The starting design is an antibody Fv that sits against a helix of a DUF4160 domain-containing protein and reaches onto the loops beside it. All structures and binding effects described here are computed, not measured. Residues are numbered sequentially along each chain, without an antibody numbering scheme.

Target: MPTVLRVGGYRFFFYSMEGNEPSHIHVESGENVAKYWLEPVSLAMNDGFRSHELTKLRMLVIEHKNTFREAWDAHFGS

Starting design: VH: QVQLVQSGAEVKKPGSSVKVSCKASGGSLRDSLVSWVRQAPGQGLEWMGGIIPADDKTNYAQKFQGRVTITADESTSTAYMELSSLRSEDTAVYYCARDDLLNLPGAVGFDVWGQGTLVTVSS VL: AIRMTQSPSSVSASVGDRVTITCRASQGKNIDLAWYQQKPGRAPKLLISTDSIRQSGVPSRFSGGGSGRGFTLTISSLQLEDFATYYCQQYYLMQFTFGQGTKVEIK

Modelled complex:
Amino acid sequence: MPTVLRVGGYRFFFYSMEGNEPSHIHVESGENVAKYWLEPVSLAMNDGFRSHELTKLRMLVIEHKNTFREAWDAHFGS
Amino acid sequence: QVQLVQSGAEVKKPGSSVKVSCKASGGSLRDSLVSWVRQAPGQGLEWMGGIIPADDKTNYAQKFQGRVTITADESTSTAYMELSSLRSEDTAVYYCARDDLLNLPGAVGFDVWGQGTLVTVSS
Amino acid sequence: AIRMTQSPSSVSASVGDRVTITCRASQGKNIDLAWYQQKPGRAPKLLISTDSIRQSGVPSRFSGGGSGRGFTLTISSLQLEDFATYYCQQYYLMQFTFGQGTKVEIK
């Protein structure tokens, strides 16, 4: 599970076996995990994060969208 | 050191519209949740709606849906709130406030407020 | 929409008293709650975010507690400068709701 970015205690990553879905990024902190689509950026799944924290994470995904998309394309075969 | 400076007081007639501005200095509103909150004389705080300028996402309180429009201009670091079909009950102080969404590991809340804009609606 | 019920609506207390203000949501789970202090003629000031996180410069006598649907703001030893109105405010799915306020009057 390659790590793409670490910031503010959050780890952004993708699973090696998810090539069939639209581009996305997972984020974890402690036992909390969420998933965001990249095109456009929107919440796909949440396990444990509070609502305001999910809004902050969406902003982080927007800020780093190009980095996440480039890493996705490099891993899953653009 | 971000400050929010609002436009001046206004007196309006019923049925008209008002547009209040909120300019940020010492920083940007791009990555903030910018909200408008009003307070009628002797009353509590009432959230009207907000915008996240970075992705142009807006949301409005149900009470104001259809009468309020919130916008932002990133080039001038200014947010706007327009309230239409004004009634005497809309007489209030209107505040803008921001929640810095990239302040990590941040927490909910409006940590910076404008000075307030009095809007008086009189027949 | 989540409604916030704040109590009491007012309280008179003496310097040094412990004051507790409660805020209850009409529905629970994953609610983020903040507390504000407002003095007459001034904009609100954020005191407590995310239920219990005290903001920088806020005295340690202010504490937030609770979770789910029931939240408290406690002033452990009331001071003269604490005369103000206090509001809770919830956040859920980009909606905000304020409680109706609690006026704290110093005897």
């Amino acid at each position: 599970m390659p790590t793409v970015l670490r910031v503010g205690g959050y780890r952004f990553f993708f699973y090696s076996m998810e090539g069939n879905e639209p581009s996305h990024i997972h984020v974890e902190s402690g036992e909390n995990v969420a998933k965001y689509w990249l095109e456009p950026v929107s919440l796909a799944m949440n396990d444990g994060f509070r609502s305001h924290e999910l809004t902050k994470l969406r902003m982080l995904v927007i800020e780093h969208k190009n980095t996440f998309r480039e890493a996705w394309d490099a891993h899953f075969g653009s | 050191q971000v400050q929010l400076v609002q436009s001046g007081a206004e007196v309006k007639k019923p049925g008209s519209s008002v547009k209040v501005s909120c300019k940020a200095s010492g920083g940007s509103l791009r990555d903030s949740l910018v909200s408008w909150v009003r307070q009628a004389p002797g009353q509590g705080l009432e959230w009207m709606g907000g915008i996240i300028p970075a992705d142009d996402k807006t949301n409005y309180a149900q009470k104001f849906q259809g009468r309020v429009t919130i916008t932002a201009d990133e080039s001038t670091s200014t947010a706007y709130m327009e309230l239409s079909s004004l009634r005497s009950e809309d007489t209030a102080v209107y505040y803008c406030a921001r929640d810095d969404l990239l302040n990590l590991p941040g927490a909910v809340g409006f940590d910076v407020w404008g000075q307030g804009t009095l809007v008086t609606v009189s027949s | 929409a989540i409604r916030m019920t704040q109590s009491p609506s007012s309280v008179s207390a003496s310097v040094g008293d412990r004051v507790t203000i409660t805020c209850r949501a009409s529905q629970g789970k994953n609610i983020d709650l903040a507390w504000y202090q407002q003095k007459p003629g001034r904009a609100p000031k954020l005191l407590i975010s995310t239920d219990s996180i005290r903001q920088s410069g806020v005295p340690s006598r202010f504490s937030g507690g609770g979770s789910g649907r029931g939240f408290t703001l406690t002033i452990s030893s009331l001071q003269l400068e604490d005369f103000a109105t206090y509001y809770c405010q919830q956040y859920y799915l980009m909606q905000f709701t304020f409680g109706q306020g609690t006026k704290v009057e110093i005897k």

CDR-H3 forms the centre of the interface. Heavy Leu101, Leu102 and Leu104 cover a patch that includes target Lys56, Met59 and Leu60, while the loop's backbone hydrogen-bonds to that lysine. Heavy Asp99, heavy Val108 and light Tyr91 gather around target His52, and light Asp32 and Asp51 meet target Arg50. Farther along the helix, heavy Asp55 pairs with target Arg58, and heavy Asp31 lies near target Glu63.

## Light K29V

Replacing light Lys29 in CDR-L1 with valine decreases predicted affinity, and the starting design remains the baseline. The lysine has no stable contact with the target, yet the mutant cannot be placed reliably. The contacts do not explain this loss.

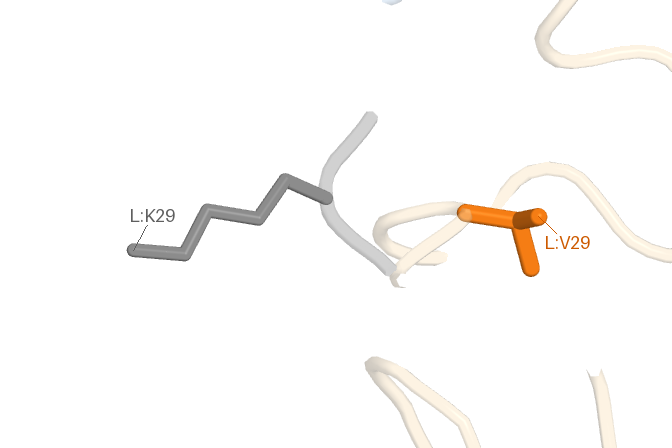
Light K29V is overlaid on the earlier pose, with the old side chain gray and the new one orange; target residues, blue in these close-ups, are too distant to appear. Here and below, any dashes link polar atoms that lie close in one sampled model; the description keeps to bonds found in a majority of the models.

## Heavy D31F

With phenylalanine in place of heavy Asp31 in CDR-H1, predicted affinity is far higher, and this mutant becomes the baseline. The aspartate holds a negative charge near target Glu63, whereas the ring rests against target Met59, Ile62 and Glu63. The substitution probably both relieves repulsion and buries a hydrophobic part of the helix.

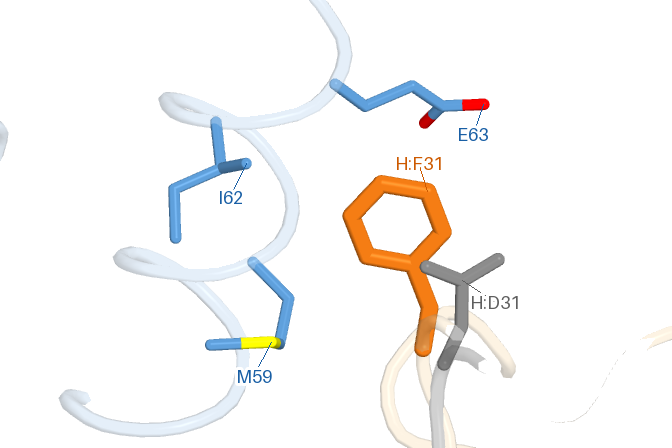
Heavy D31F is shown with target Met59, Ile62 and Glu63.

## Heavy R30S/L101I/G106V

Heavy R30S/L101I/G106V is expected to hurt greatly and is not retained. In the baseline, heavy Leu101 lies against target Thr55, Lys56 and Met59, while heavy Arg30 only grazes target Ile62, and heavy Gly106 target Tyr10 and Lys56. The mutant has no dependable binding pose. Isoleucine and valine both branch close to the backbone and might distort CDR-H3, but no single substitution can be blamed.

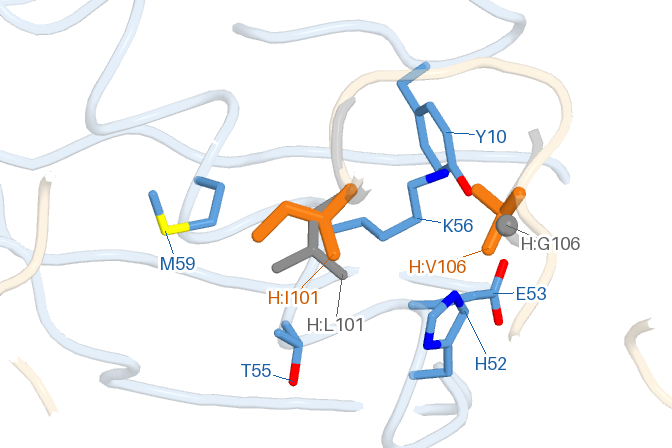
Heavy L101I and G106V appear with target Tyr10, His52, Glu53, Thr55, Lys56 and Met59.

## Heavy D99E

Lengthening heavy Asp99 in CDR-H3 to glutamate leaves predicted affinity about the same, so the baseline stands. Glutamate keeps the hydrogen bond to target His52, leans against that residue and reaches target Lys56 to form a salt bridge. Heavy Leu102 also gains contact with target Glu63. The cost of desolvating charges and ordering a longer side chain may offset these additions.

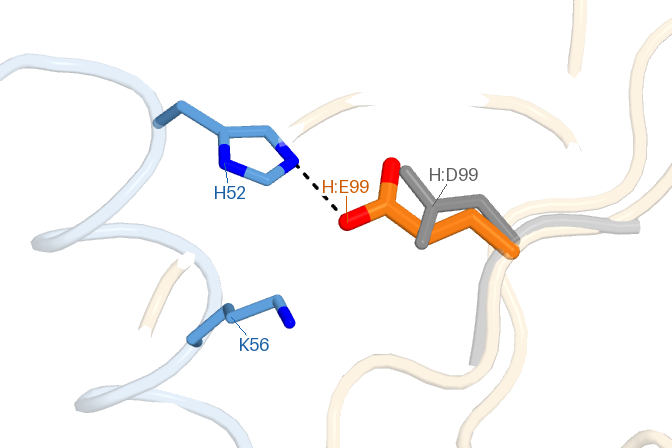
Heavy D99E is drawn beside target His52 and Lys56.

## Heavy L101W

Predicted affinity decreases sharply when heavy Leu101 becomes tryptophan, and the leucine stays. It fits against target Thr55, Lys56 and Met59 in the middle of the interface, whereas the mutant finds no convincing placement. This site probably lacks room for a rigid indole ring.

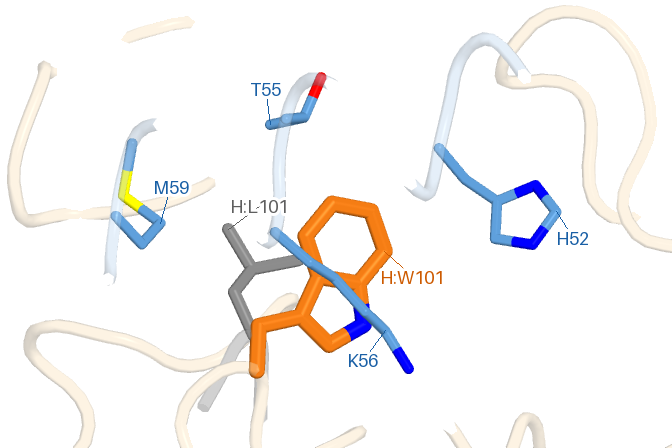
Heavy L101W is shown among target His52, Thr55, Lys56 and Met59.

## Heavy D99T/L102R/A107Y

With heavy D99T/L102R/A107Y, all in CDR-H3, the modelled interface deteriorates severely, and the baseline is unchanged. Heavy Thr99 loses the hydrogen bond to target His52. Heavy Arg102 forms a salt bridge with target Glu63 but gives up the leucine's contacts with target Met59 and Leu60, while heavy Tyr107 preserves a backbone hydrogen bond to target Lys56. New polar contacts, including some from the light chain, apparently cannot repay the losses, although the individual effects are not separable.

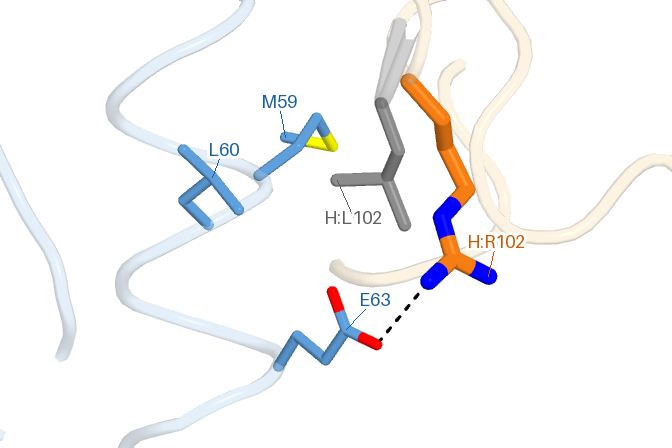
Heavy L102R appears with target Met59, Leu60 and Glu63.

## Light Y92E

Light Y92E, in CDR-L3, makes little difference to predicted affinity and is not adopted. The tyrosine has no persistent target contact in the baseline, and glutamate merely brushes target Ser51. Elsewhere, heavy Asp100 loses its backbone hydrogen bond to target Lys56. The light-chain site seems peripheral enough to accept either side chain.

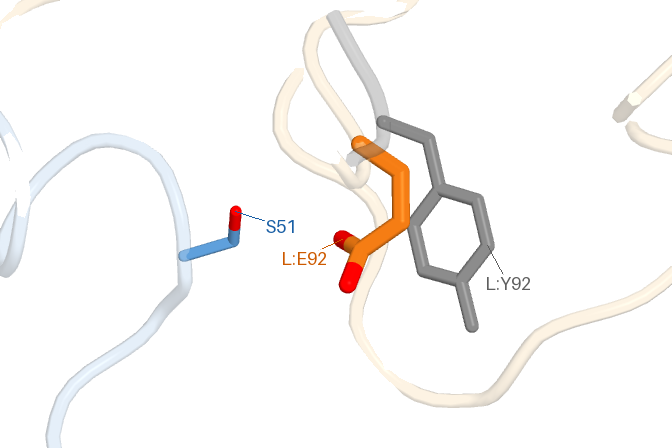
Light Y92E is drawn next to target Ser51.

## Heavy F31N/K57S/A107F

Predicted affinity is much lower for heavy F31N/K57S/A107F, which is set aside. Heavy Asn31 still touches target Glu63 but no longer covers target Met59 and Ile62. Heavy Ser57 removes a positive charge near target Arg58, and heavy Phe107 keeps the backbone bond to target Lys56. Meanwhile, heavy Asp99 trades its hydrogen bond to target His52 for a salt bridge with that lysine. Losing the ring at heavy position 31 is a plausible cause, though this mutant does not isolate it.

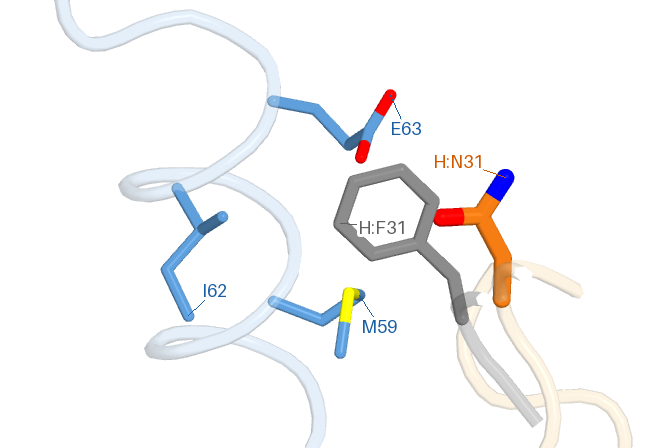
Heavy F31N is shown against target Met59, Ile62 and Glu63.

## Heavy D100A/G106T with light Y91K

Combining heavy D100A/G106T with light Y91K is expected to hurt substantially, so the baseline holds. Beforehand, the backbone of heavy Asp100 bonds to target Lys56, heavy Gly106 skims target Tyr10 and Lys56, and light Tyr91 rests on target His52. The mutant's pose is too uncertain to assign contacts. An altered CDR-H3 shape could contribute, as could exchanging an aromatic ring for a positive charge near a basic part of the target.

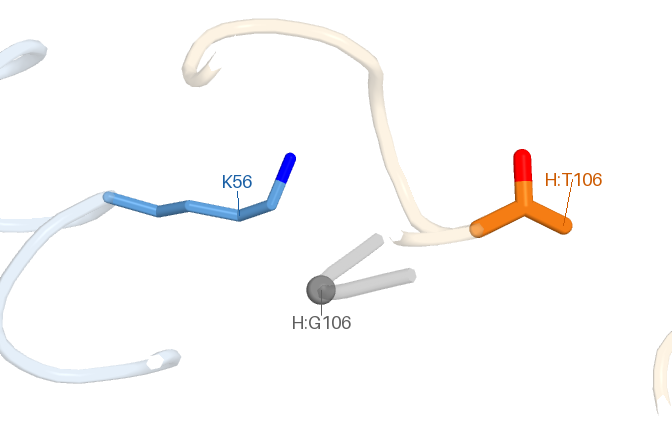
Heavy G106T is superimposed on the earlier pose, with target Lys56 drawn.

## Heavy I52F

Exchanging heavy Ile52 in CDR-H2 for phenylalanine leaves predicted affinity essentially level, and isoleucine is kept. The ring maintains contact with target Met59 and extends to target Thr55. Heavy Ala54 now meets target Ile62, but heavy Asn103 loses its backbone bond to target Lys56. The site appears to tolerate a larger hydrophobic residue, with gains and losses roughly cancelling.

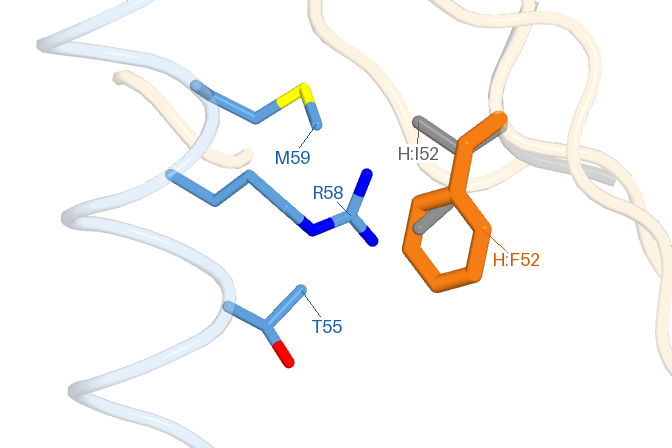
Heavy I52F appears alongside target Thr55, Arg58 and Met59.

## Light D32W

Light D32W, in CDR-L1, decreases predicted affinity by a large margin and is discarded. In the baseline, the aspartate forms a salt bridge with target Arg50. Tryptophan spreads across target Arg50, His52 and Glu53 but cannot pair with the arginine's charge. Charge complementarity therefore seems to matter more here than broad contact.

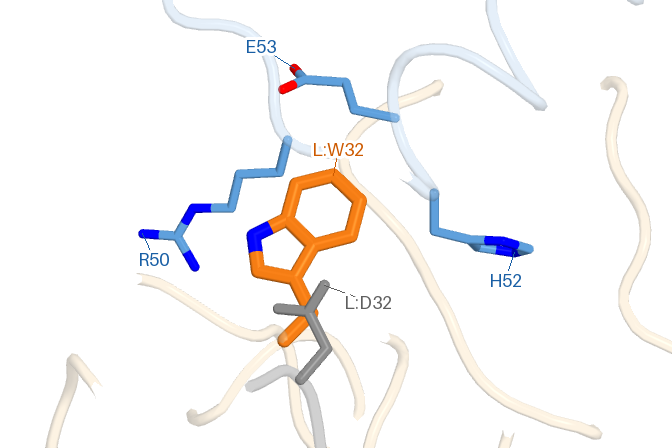
Light D32W is shown with target Arg50, His52 and Glu53.

## Heavy A54Y

When heavy Ala54 in CDR-H2 becomes tyrosine, the modelled interface deteriorates markedly, and alanine remains. The alanine only just reaches target Met59, while tyrosine lies against target Ile62. Heavy Phe31 loses contact with target Glu63, although heavy Leu102 gains it and heavy Asp99 pairs with target Lys56. The new ring may crowd heavy Phe31, but the contacts alone do not account for so large a loss.

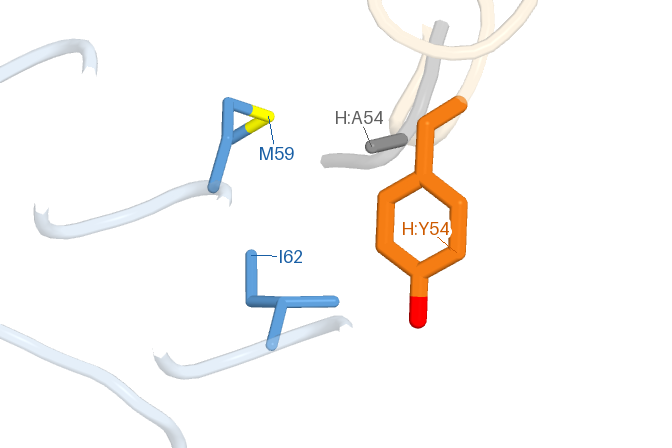
Heavy A54Y is drawn with target Met59 and Ile62.

## Heavy D99S/V108S with light L93A

Heavy D99S/V108S together with light L93A gives far lower predicted affinity and is not carried forward. Heavy Ser99 lacks the hydrogen bond to target His52, and heavy Ser108 scarcely reaches that histidine, which the valine covers. Light Ala93 retains the backbone bond to target Ser51. CDR-H3 contacts with target Lys56 also rearrange, some being lost. Poorer enclosure of the histidine is a likely contributor, though the substitutions are only assessed together.

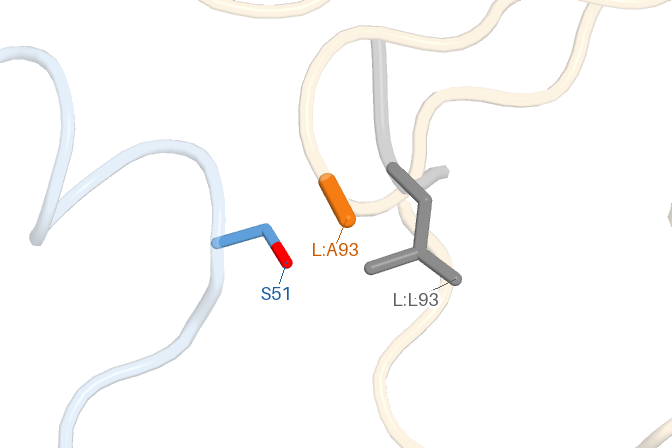
Light L93A appears beside target Ser51.

## Heavy D55W

Tryptophan in place of heavy Asp55 in CDR-H2 increases predicted affinity, making this mutant the new baseline. The aspartate's salt bridge with target Arg58 and contact with target Ile62 give way to an indole lying against target Arg58 and Met59. Heavy Lys57 is no longer close to the like-charged arginine, while heavy Asp100 loses its backbone bond to target Lys56. Aromatic rings associate well with both arginine and methionine, which may outweigh the lost ion pair.

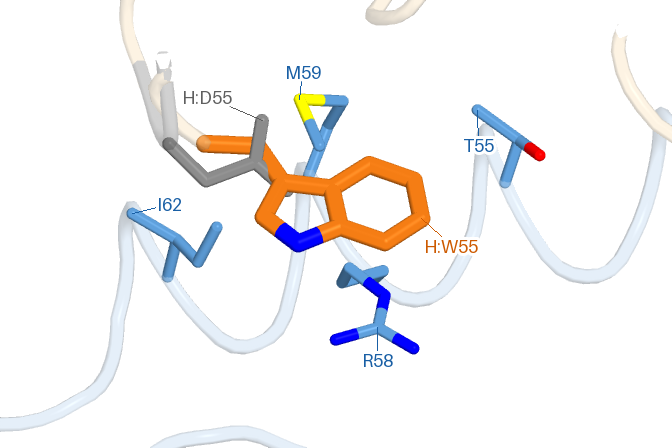
Heavy D55W is shown with target Thr55, Arg58, Met59 and Ile62.

## Heavy D99E with light N30Q/Y92E

Heavy D99E combined with light N30Q/Y92E is expected to help, and all three substitutions enter the baseline. Heavy Glu99 again keeps the hydrogen bond to target His52, adds close contact with it and forms a salt bridge with target Lys56. Light Gln30 touches target Arg50 less than the asparagine does, light Asp32 also sits less snugly against it, and light Glu92 remains marginal to target Ser51. Heavy D99E and light Y92E are each neutral on the previous baseline, and light N30Q is not assessed alone, so the gain can only be credited to the combination.

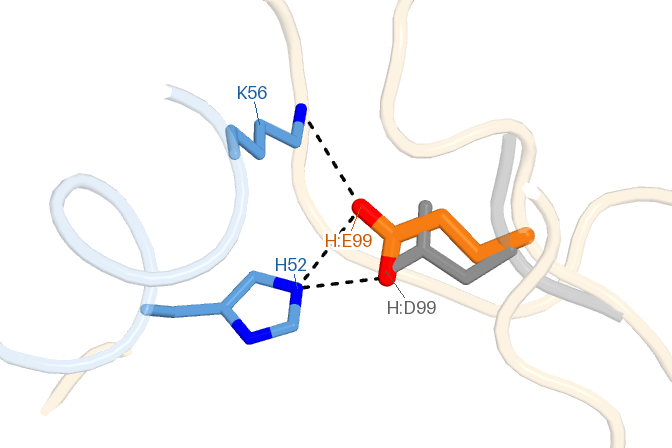
Heavy D99E appears in this mutant with target His52 and Lys56.

## Heavy F31W

Enlarging heavy Phe31 to tryptophan makes predicted affinity far lower, and phenylalanine is retained. The phenyl ring fits against target Met59, Ile62 and Glu63, whereas the mutant yields no trustworthy pose. The indole may be too bulky for this site, particularly with heavy Trp55 also lying on target Met59.

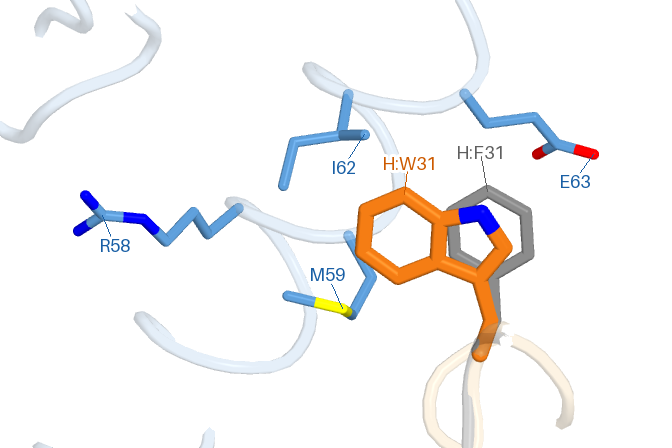
Heavy F31W is overlaid on the earlier pose with target Arg58, Met59, Ile62 and Glu63.

## The final design and the target's preferences

The best design carries heavy D31F/D55W/D99E and light N30Q/Y92E. Its predicted affinity is far higher than that of the starting design, and its interface is modelled with confidence.

Final design: VH: QVQLVQSGAEVKKPGSSVKVSCKASGGSLRFSLVSWVRQAPGQGLEWMGGIIPAWDKTNYAQKFQGRVTITADESTSTAYMELSSLRSEDTAVYYCAREDLLNLPGAVGFDVWGQGTLVTVSS VL: AIRMTQSPSSVSASVGDRVTITCRASQGKQIDLAWYQQKPGRAPKLLISTDSIRQSGVPSRFSGGGSGRGFTLTISSLQLEDFATYYCQQYELMQFTFGQGTKVEIK

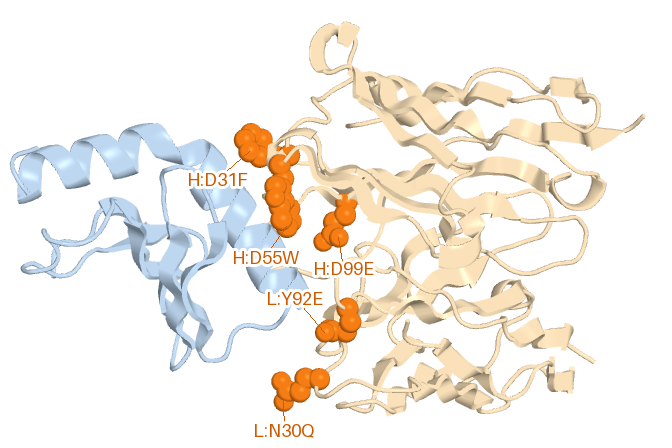
The whole final complex is shown with the target pale blue, the binder pale orange and the side chains that differ from the start as orange spheres.

The predictions favor hydrophobic cover of the helix around target Met59, with side chains of suitable size. Phenylalanine at heavy position 31 gives the clearest gain, tryptophan at heavy position 55 suits target Arg58 and Met59, and heavy position 52 accepts isoleucine or phenylalanine. Heavy Leu101, Leu102 and Leu104 carry the centre, where the CDR-H3 backbone bonds to target Lys56.

Toward the other end of the helix, the favored designs keep an acidic residue at heavy position 99, with heavy Val108 and light Tyr91 enclosing target His52. They also keep light Asp32 and Asp51 paired with target Arg50.

The predictions disfavor tryptophan at heavy positions 31 and 101 or light position 32, tyrosine at heavy position 54, and valine at light position 29. Combinations that put polar residues in place of the hydrophobic contacts also fare poorly. Salt bridges need to be judged site by site: exchanging aspartate for tryptophan is expected to help opposite target Arg58 but to hurt greatly opposite target Arg50.